Student: The target is small ribosomal subunit protein eS6 from Nitrososphaerota, possibly just one domain of it, and the binder is a nanobody.

Target sequence: MPAFQLVLSDPKTRKAVKLEVKDPKSSFLLGLKVGDVVDASPLGINCKFQVTGGSDRAGFPMRADVKGTGKKRAILTYGVGFRPADRSVRKRKLVRGNTITEEIYQVNAKLVEGELPASAPAEGGSPEGKGKDKK

Starting nanobody: QVQLVESGGGLVQAGGSLRLSCAASGSISNIYAMGWYRQAPGKQRELVAAIFRSGGIYYADSVKGRFTLSRDNAKNTVYLQMNSLKPEDTAVYYCNVTSSNSYWGQGTQVTVSS

Where is the site?

Tutor: It centres on the target's helical stretch around Pro24 to Phe28, the loop from Leu30 to Lys33, the strand from Asp36 to Asp39, and Ser41 and Pro42. Numbering is sequential along each chain, not an antibody scheme. All structures and binding changes here are computed, not observed.

Student: What's the likely effect of Y58R in the first round?

Tutor: Likely a large loss in binding. The binder's Tyr58, in CDR2, rests against target Pro24 and Lys25, whereas the arginine variant has no reliable pose. Presumably a flat ring suits that surface better than a positive charge beside a lysine.

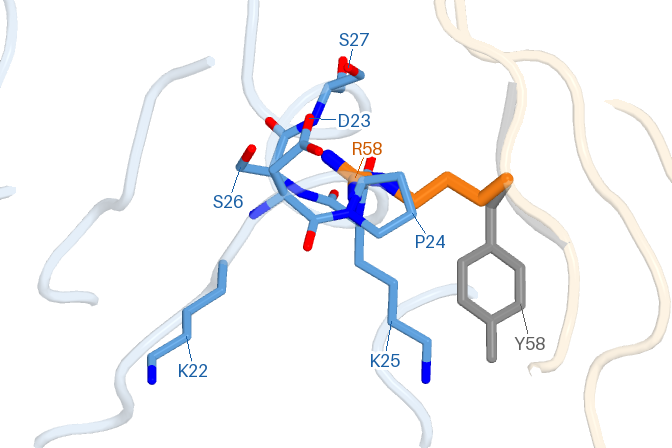
Y58R overlaid on the earlier pose near target Pro24 and Lys25, with the old side chain gray, the new one orange and target residues blue. In every panel, a dashed line is a polar contact in that particular model; the discussion ignores those that don't recur across predictions.

Student: Is binding enhanced by F52N with S100Y?

Tutor: No, it is predicted to be greatly diminished. The binder's Phe52, in CDR2, lies against target Lys25, Ser27 and Phe28, and its Ser100, in CDR3, against target Val37. The variant finds no convincing placement. Losing the aromatic packing is a plausible cause, but the substitutions can't be separated.

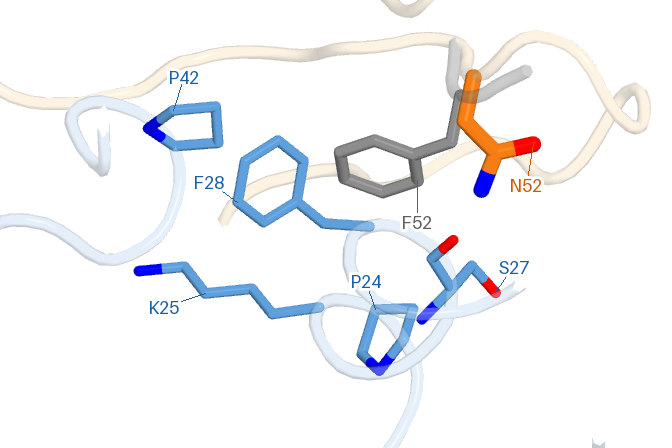
F52N overlaid on the earlier pose, near target Lys25, Ser27 and Phe28.

Student: What does S54T do to the strength of the complex?

Tutor: It weakens it sharply in the model. Ser54 in CDR2 hydrogen-bonds to the backbone of target Ser27 and touches Leu30; threonine keeps only the Leu30 contact. CDR3 also loses hydrogen bonds to the target's Asp39 backbone and Ser41. The extra methyl may be hard to fit.

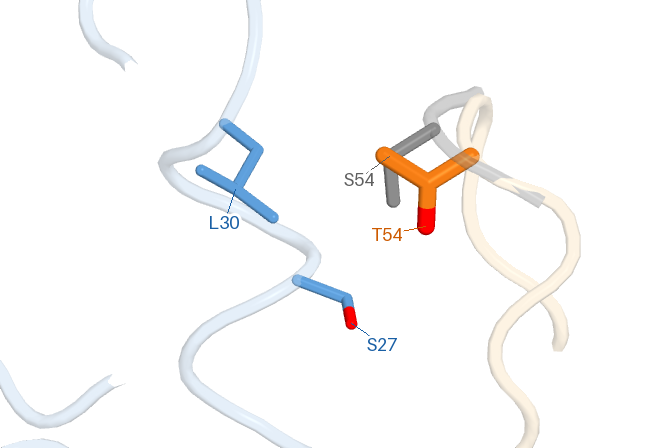
S54T beside target Ser27 and Leu30.

Student: Quick question: do Y32Q and R53I together make the nanobody bind better?

Tutor: Yes, predicted binding goes up. Tyr32 in CDR1 contacts target Phe28, Leu32 and Val38 and hydrogen-bonds to Asp36, while glutamine keeps just Phe28. In CDR2, Arg53 sits near target Lys33, and its replacement, isoleucine, only grazes Ser27. The pose shifts, gaining contacts with target Pro42, Gly44 and Asn46 while the binder's Ser54 lets go. Relieving repulsion from that lysine may help, though neither substitution is tested alone. Both enter the parent sequence, the best design so far.

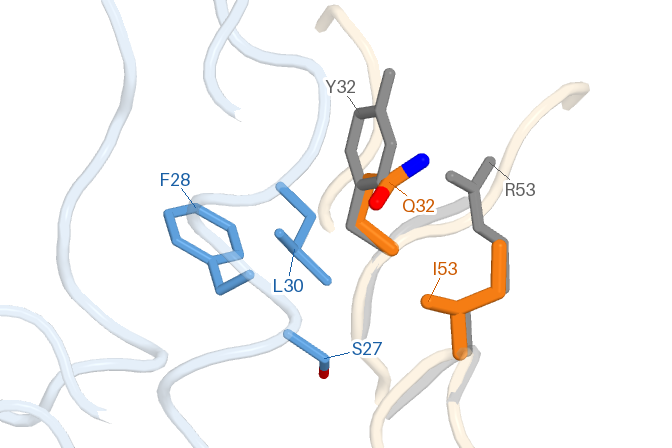
Y32Q and R53I near target Ser27, Phe28 and Leu30, with the old binder overlaid on the new pose.

Student: What's the likely effect of G56P on that parent?

Tutor: Likely a large loss. Gly56 in CDR2 only brushes target Pro24, yet proline leaves no dependable pose. Glycine allows backbone angles that proline forbids, so the loop's shape may be at stake.

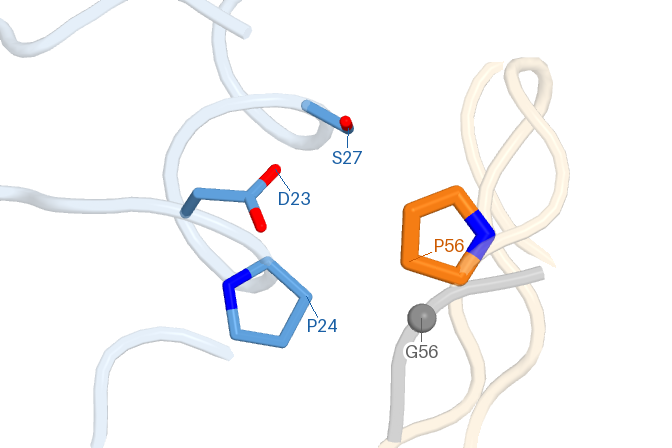
G56P near target Asp23, Pro24 and Ser27.

Student: Is binding enhanced by I57F, next door in CDR2?

Tutor: No, it is predicted to be diminished. Either side chain scarcely reaches target Pro24. The pose moves: the binder's Gln32 gains backbone partners in target Phe28 and Leu30, but contacts with target Pro42, Gly44 and Asn46 go. The local contacts don't explain the shift.

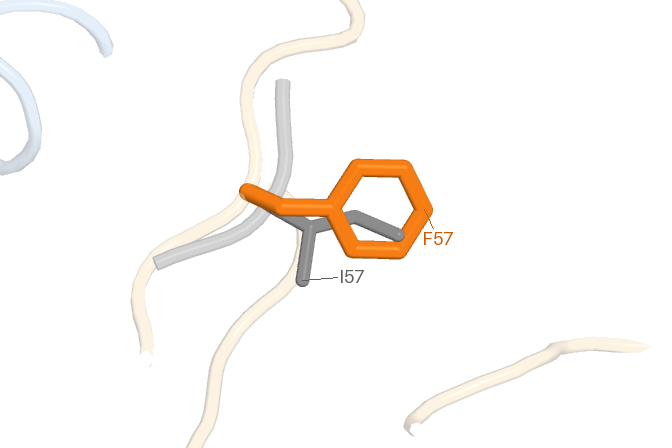
I57F with the old binder overlaid on the new pose and no target residue close enough to draw.

Student: What does S100R do to the strength of the complex?

Tutor: It strengthens it, by prediction. In this parent, Ser100 in CDR3 has no lasting contact. Arginine forms a salt bridge with target Asp36, hydrogen-bonds to the Gly31 backbone and lies along Leu32. Its reach and charge apparently outweigh having target Lys33 nearby. The binder's Gln32 also bonds to the backbone of target Phe28 and Leu30, though some framework contacts lapse. Arg100 joins the parent sequence.

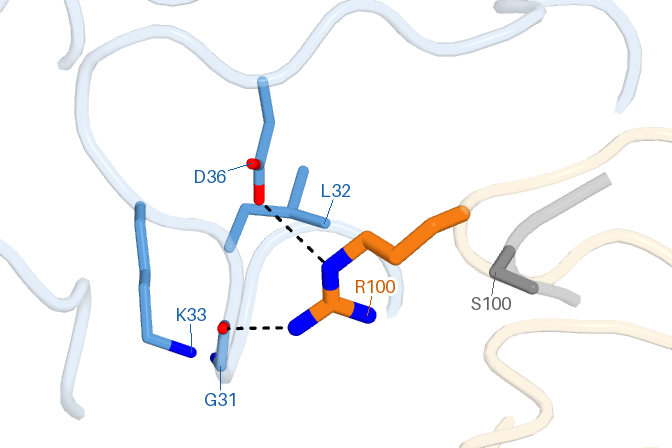
S100R among target Gly31, Leu32, Lys33 and Asp36.

Student: Do M34R and G56P together make it bind better?

Tutor: No, it is expected to bind far worse. The binder's Met34, in CDR1, has no stable target contact, its Gly56 just skims target Pro24, and the variant has no trustworthy pose. Proline did this alone earlier, so we learn little about Arg34.

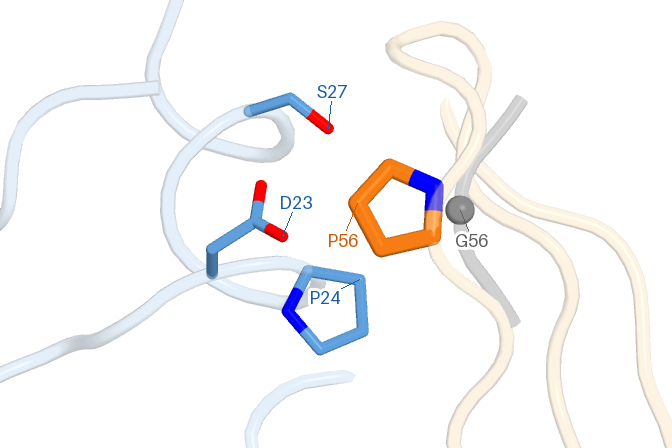
G56P overlaid on the earlier pose, near target Asp23, Pro24 and Ser27.

Student: What's the likely effect of Q32Y with R100V?

Tutor: Likely a large loss. The restored tyrosine contacts target Leu32 and Val38 and hydrogen-bonds to Asp36, but glutamine's backbone bonds go. Valine touches target Val37 and gives up all of arginine's contacts, including the salt bridge. The pose shifts too. Losing Arg100 probably matters, though tyrosine may share the blame.

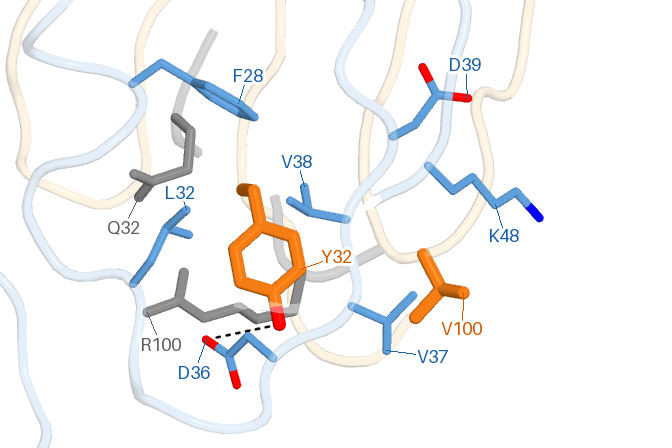
Q32Y and R100V near target Phe28, Leu32, Asp36, Val37 and Val38.

Student: Is binding enhanced by G56P alone, now that Arg100 is present?

Tutor: No, again it is predicted to fall steeply. Glycine's faint contact with target Pro24 gives way to no credible pose, so the salt bridge doesn't seem to rescue a constrained CDR2.

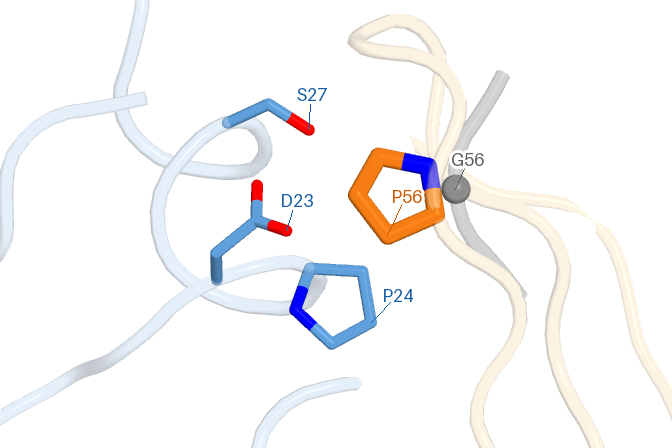
G56P overlaid on the parent's pose, beside target Asp23, Pro24 and Ser27.

Student: What does N96S do to the strength of the complex?

Tutor: It weakens it in the model. Asn96 in CDR3 just reaches target Asp39, and the shorter serine has no consistent contact. So small a difference hardly explains the loss; asparagine might help support the loop.

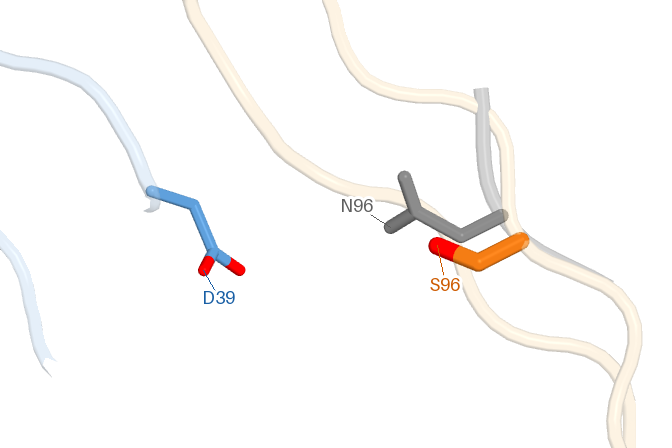
N96S near target Asp39.

Student: Does pairing M34R with S54G make it bind better?

Tutor: No, predicted binding stays about the same, and the parent is kept. Neither methionine nor arginine at binder position 34 engages the target. Ser54 now hydrogen-bonds to target Ser27 through both backbone and side chain, and glycine drops those bonds. They may be dispensable, unless Arg34 somehow compensates.

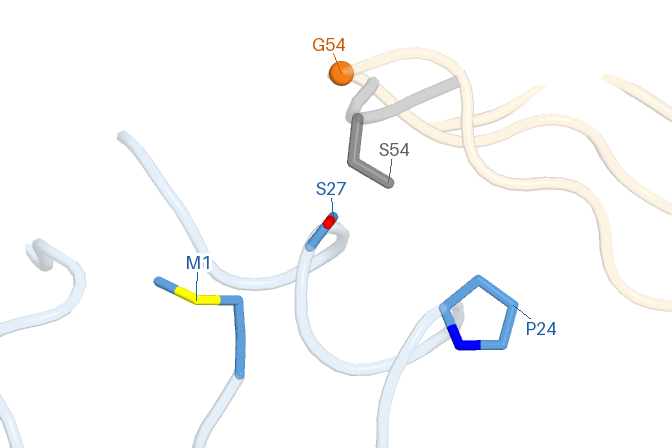
S54G near target Met1, Pro24 and Ser27.

Student: What's the likely effect of S54W?

Tutor: Likely a large loss. Tryptophan trades serine's bonds to target Ser27 for packing against Ser27 and Leu30 and a bond to the Leu30 backbone. Meanwhile, the binder's Phe52 leaves target Pro42, and its Arg100 loses the bond to target Gly31. Taken with threonine and glycine, this suggests the position needs to stay small.

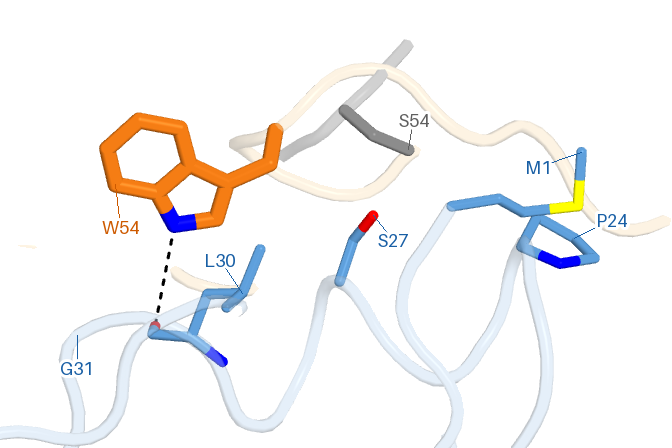
S54W near target Ser27, Leu30 and Gly31.

Student: Is binding enhanced by S102K?

Tutor: No, it is predicted to be much diminished. Ser102 in CDR3 hydrogen-bonds to target Asp39. Lysine still touches that aspartate, but bonds to Ser41 and makes no salt bridge. The pose shifts, costing packing on target Pro24, Ser41 and Pro42. Lysine may be too long to exploit the opposite charge.

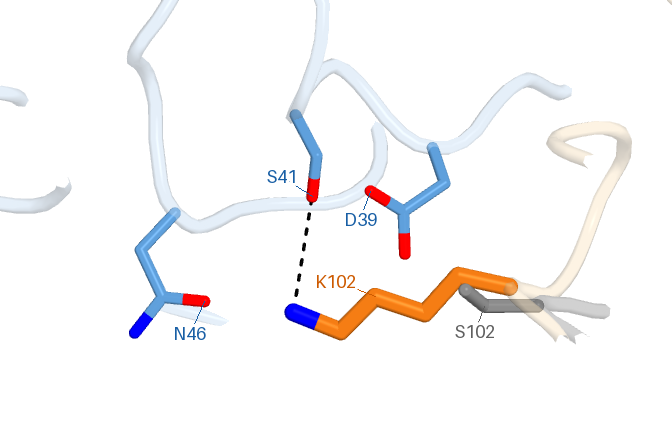
S102K near target Asp39, Ser41 and Asn46, with the old binder overlaid on the new pose.

Student: What do F52L and N96D do to the strength of the complex?

Tutor: They are predicted to weaken it greatly, with no well-defined pose. The binder's Phe52 spans target Pro24, Lys25, Phe28 and Pro42, which leucine may cover poorly. Replacing Asn96 with aspartate could also put a negative charge near target Asp39. Either or both could be responsible.

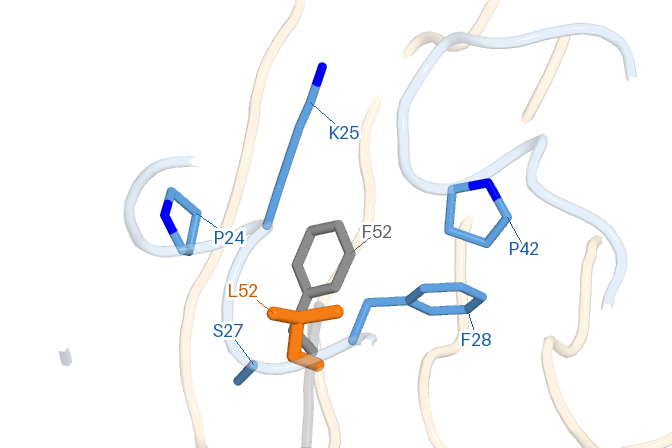
F52L overlaid on the earlier pose, among target Pro24, Lys25, Phe28 and Pro42.

Student: Does Q32L make it bind better?

Tutor: No, modelled binding stays about the same, so the parent keeps glutamine. Leucine retains packing on target Phe28 but loses the Leu32 contact and the backbone bonds to Phe28 and Leu30. The binder's framework Leu47 regains target Gly44. Glutamine's hydrogen bonds therefore seem optional.

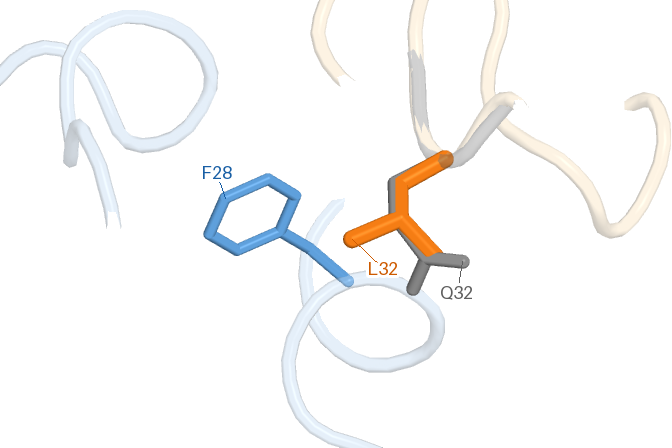
Q32L beside target Phe28.

Student: What's the likely effect of S99Y?

Tutor: Likely a large loss. Ser99 in CDR3 lightly touches target Val38, and tyrosine finds no steady partner. Neighbouring CDR3 residues gain bonds to target Asp39 and Lys48, but the binder's Arg100 and Gln32 lose theirs to the backbone of target Gly31 and Leu30, respectively. The bulky ring may rearrange the loop.

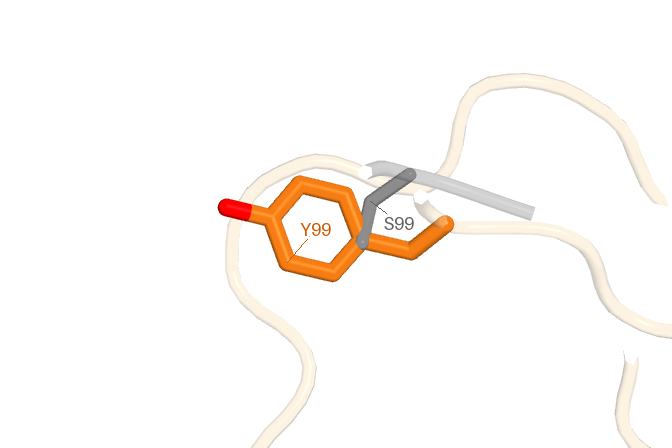
S99Y, with no target residue close enough to draw.

Student: Which design is best overall?

Tutor: The one carrying Y32Q, R53I and S100R. Its predicted binding is far better than the start's, with moderate confidence in the interface.

Final sequence: QVQLVESGGGLVQAGGSLRLSCAASGSISNIQAMGWYRQAPGKQRELVAAIFISGGIYYADSVKGRFTLSRDNAKNTVYLQMNSLKPEDTAVYYCNVTSRNSYWGQGTQVTVSS

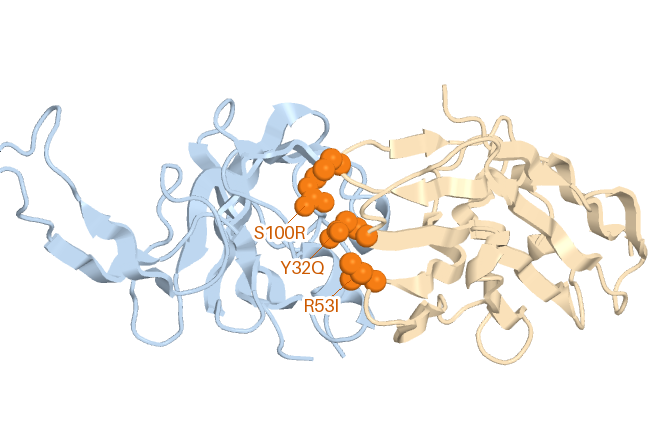
The whole final complex, with the target pale blue, the binder pale orange and side chains that differ from the start as orange spheres.

Student: So what does this target want from a binder?

Tutor: The predictions favor aromatic rings at binder positions 52 and 58 over target Pro24 and Lys25, with Phe52 and Thr98 also covering target Phe28 and Pro42, though position 52 is never changed alone. They favor a long, positive arginine at binder position 100 reaching target Asp36, and a short hydrogen-bonding serine at 102 facing target Asp39. Glutamine or leucine at binder position 32 can sit on target Phe28, alongside an uncharged isoleucine at 53.

Elsewhere in the binder, they favor keeping 54 and 99 small and retaining Gly56, Ile57 and Asn96. They disfavor proline at 56, arginine at 58, lysine at 102 and extra bulk where a loop seems to have little room.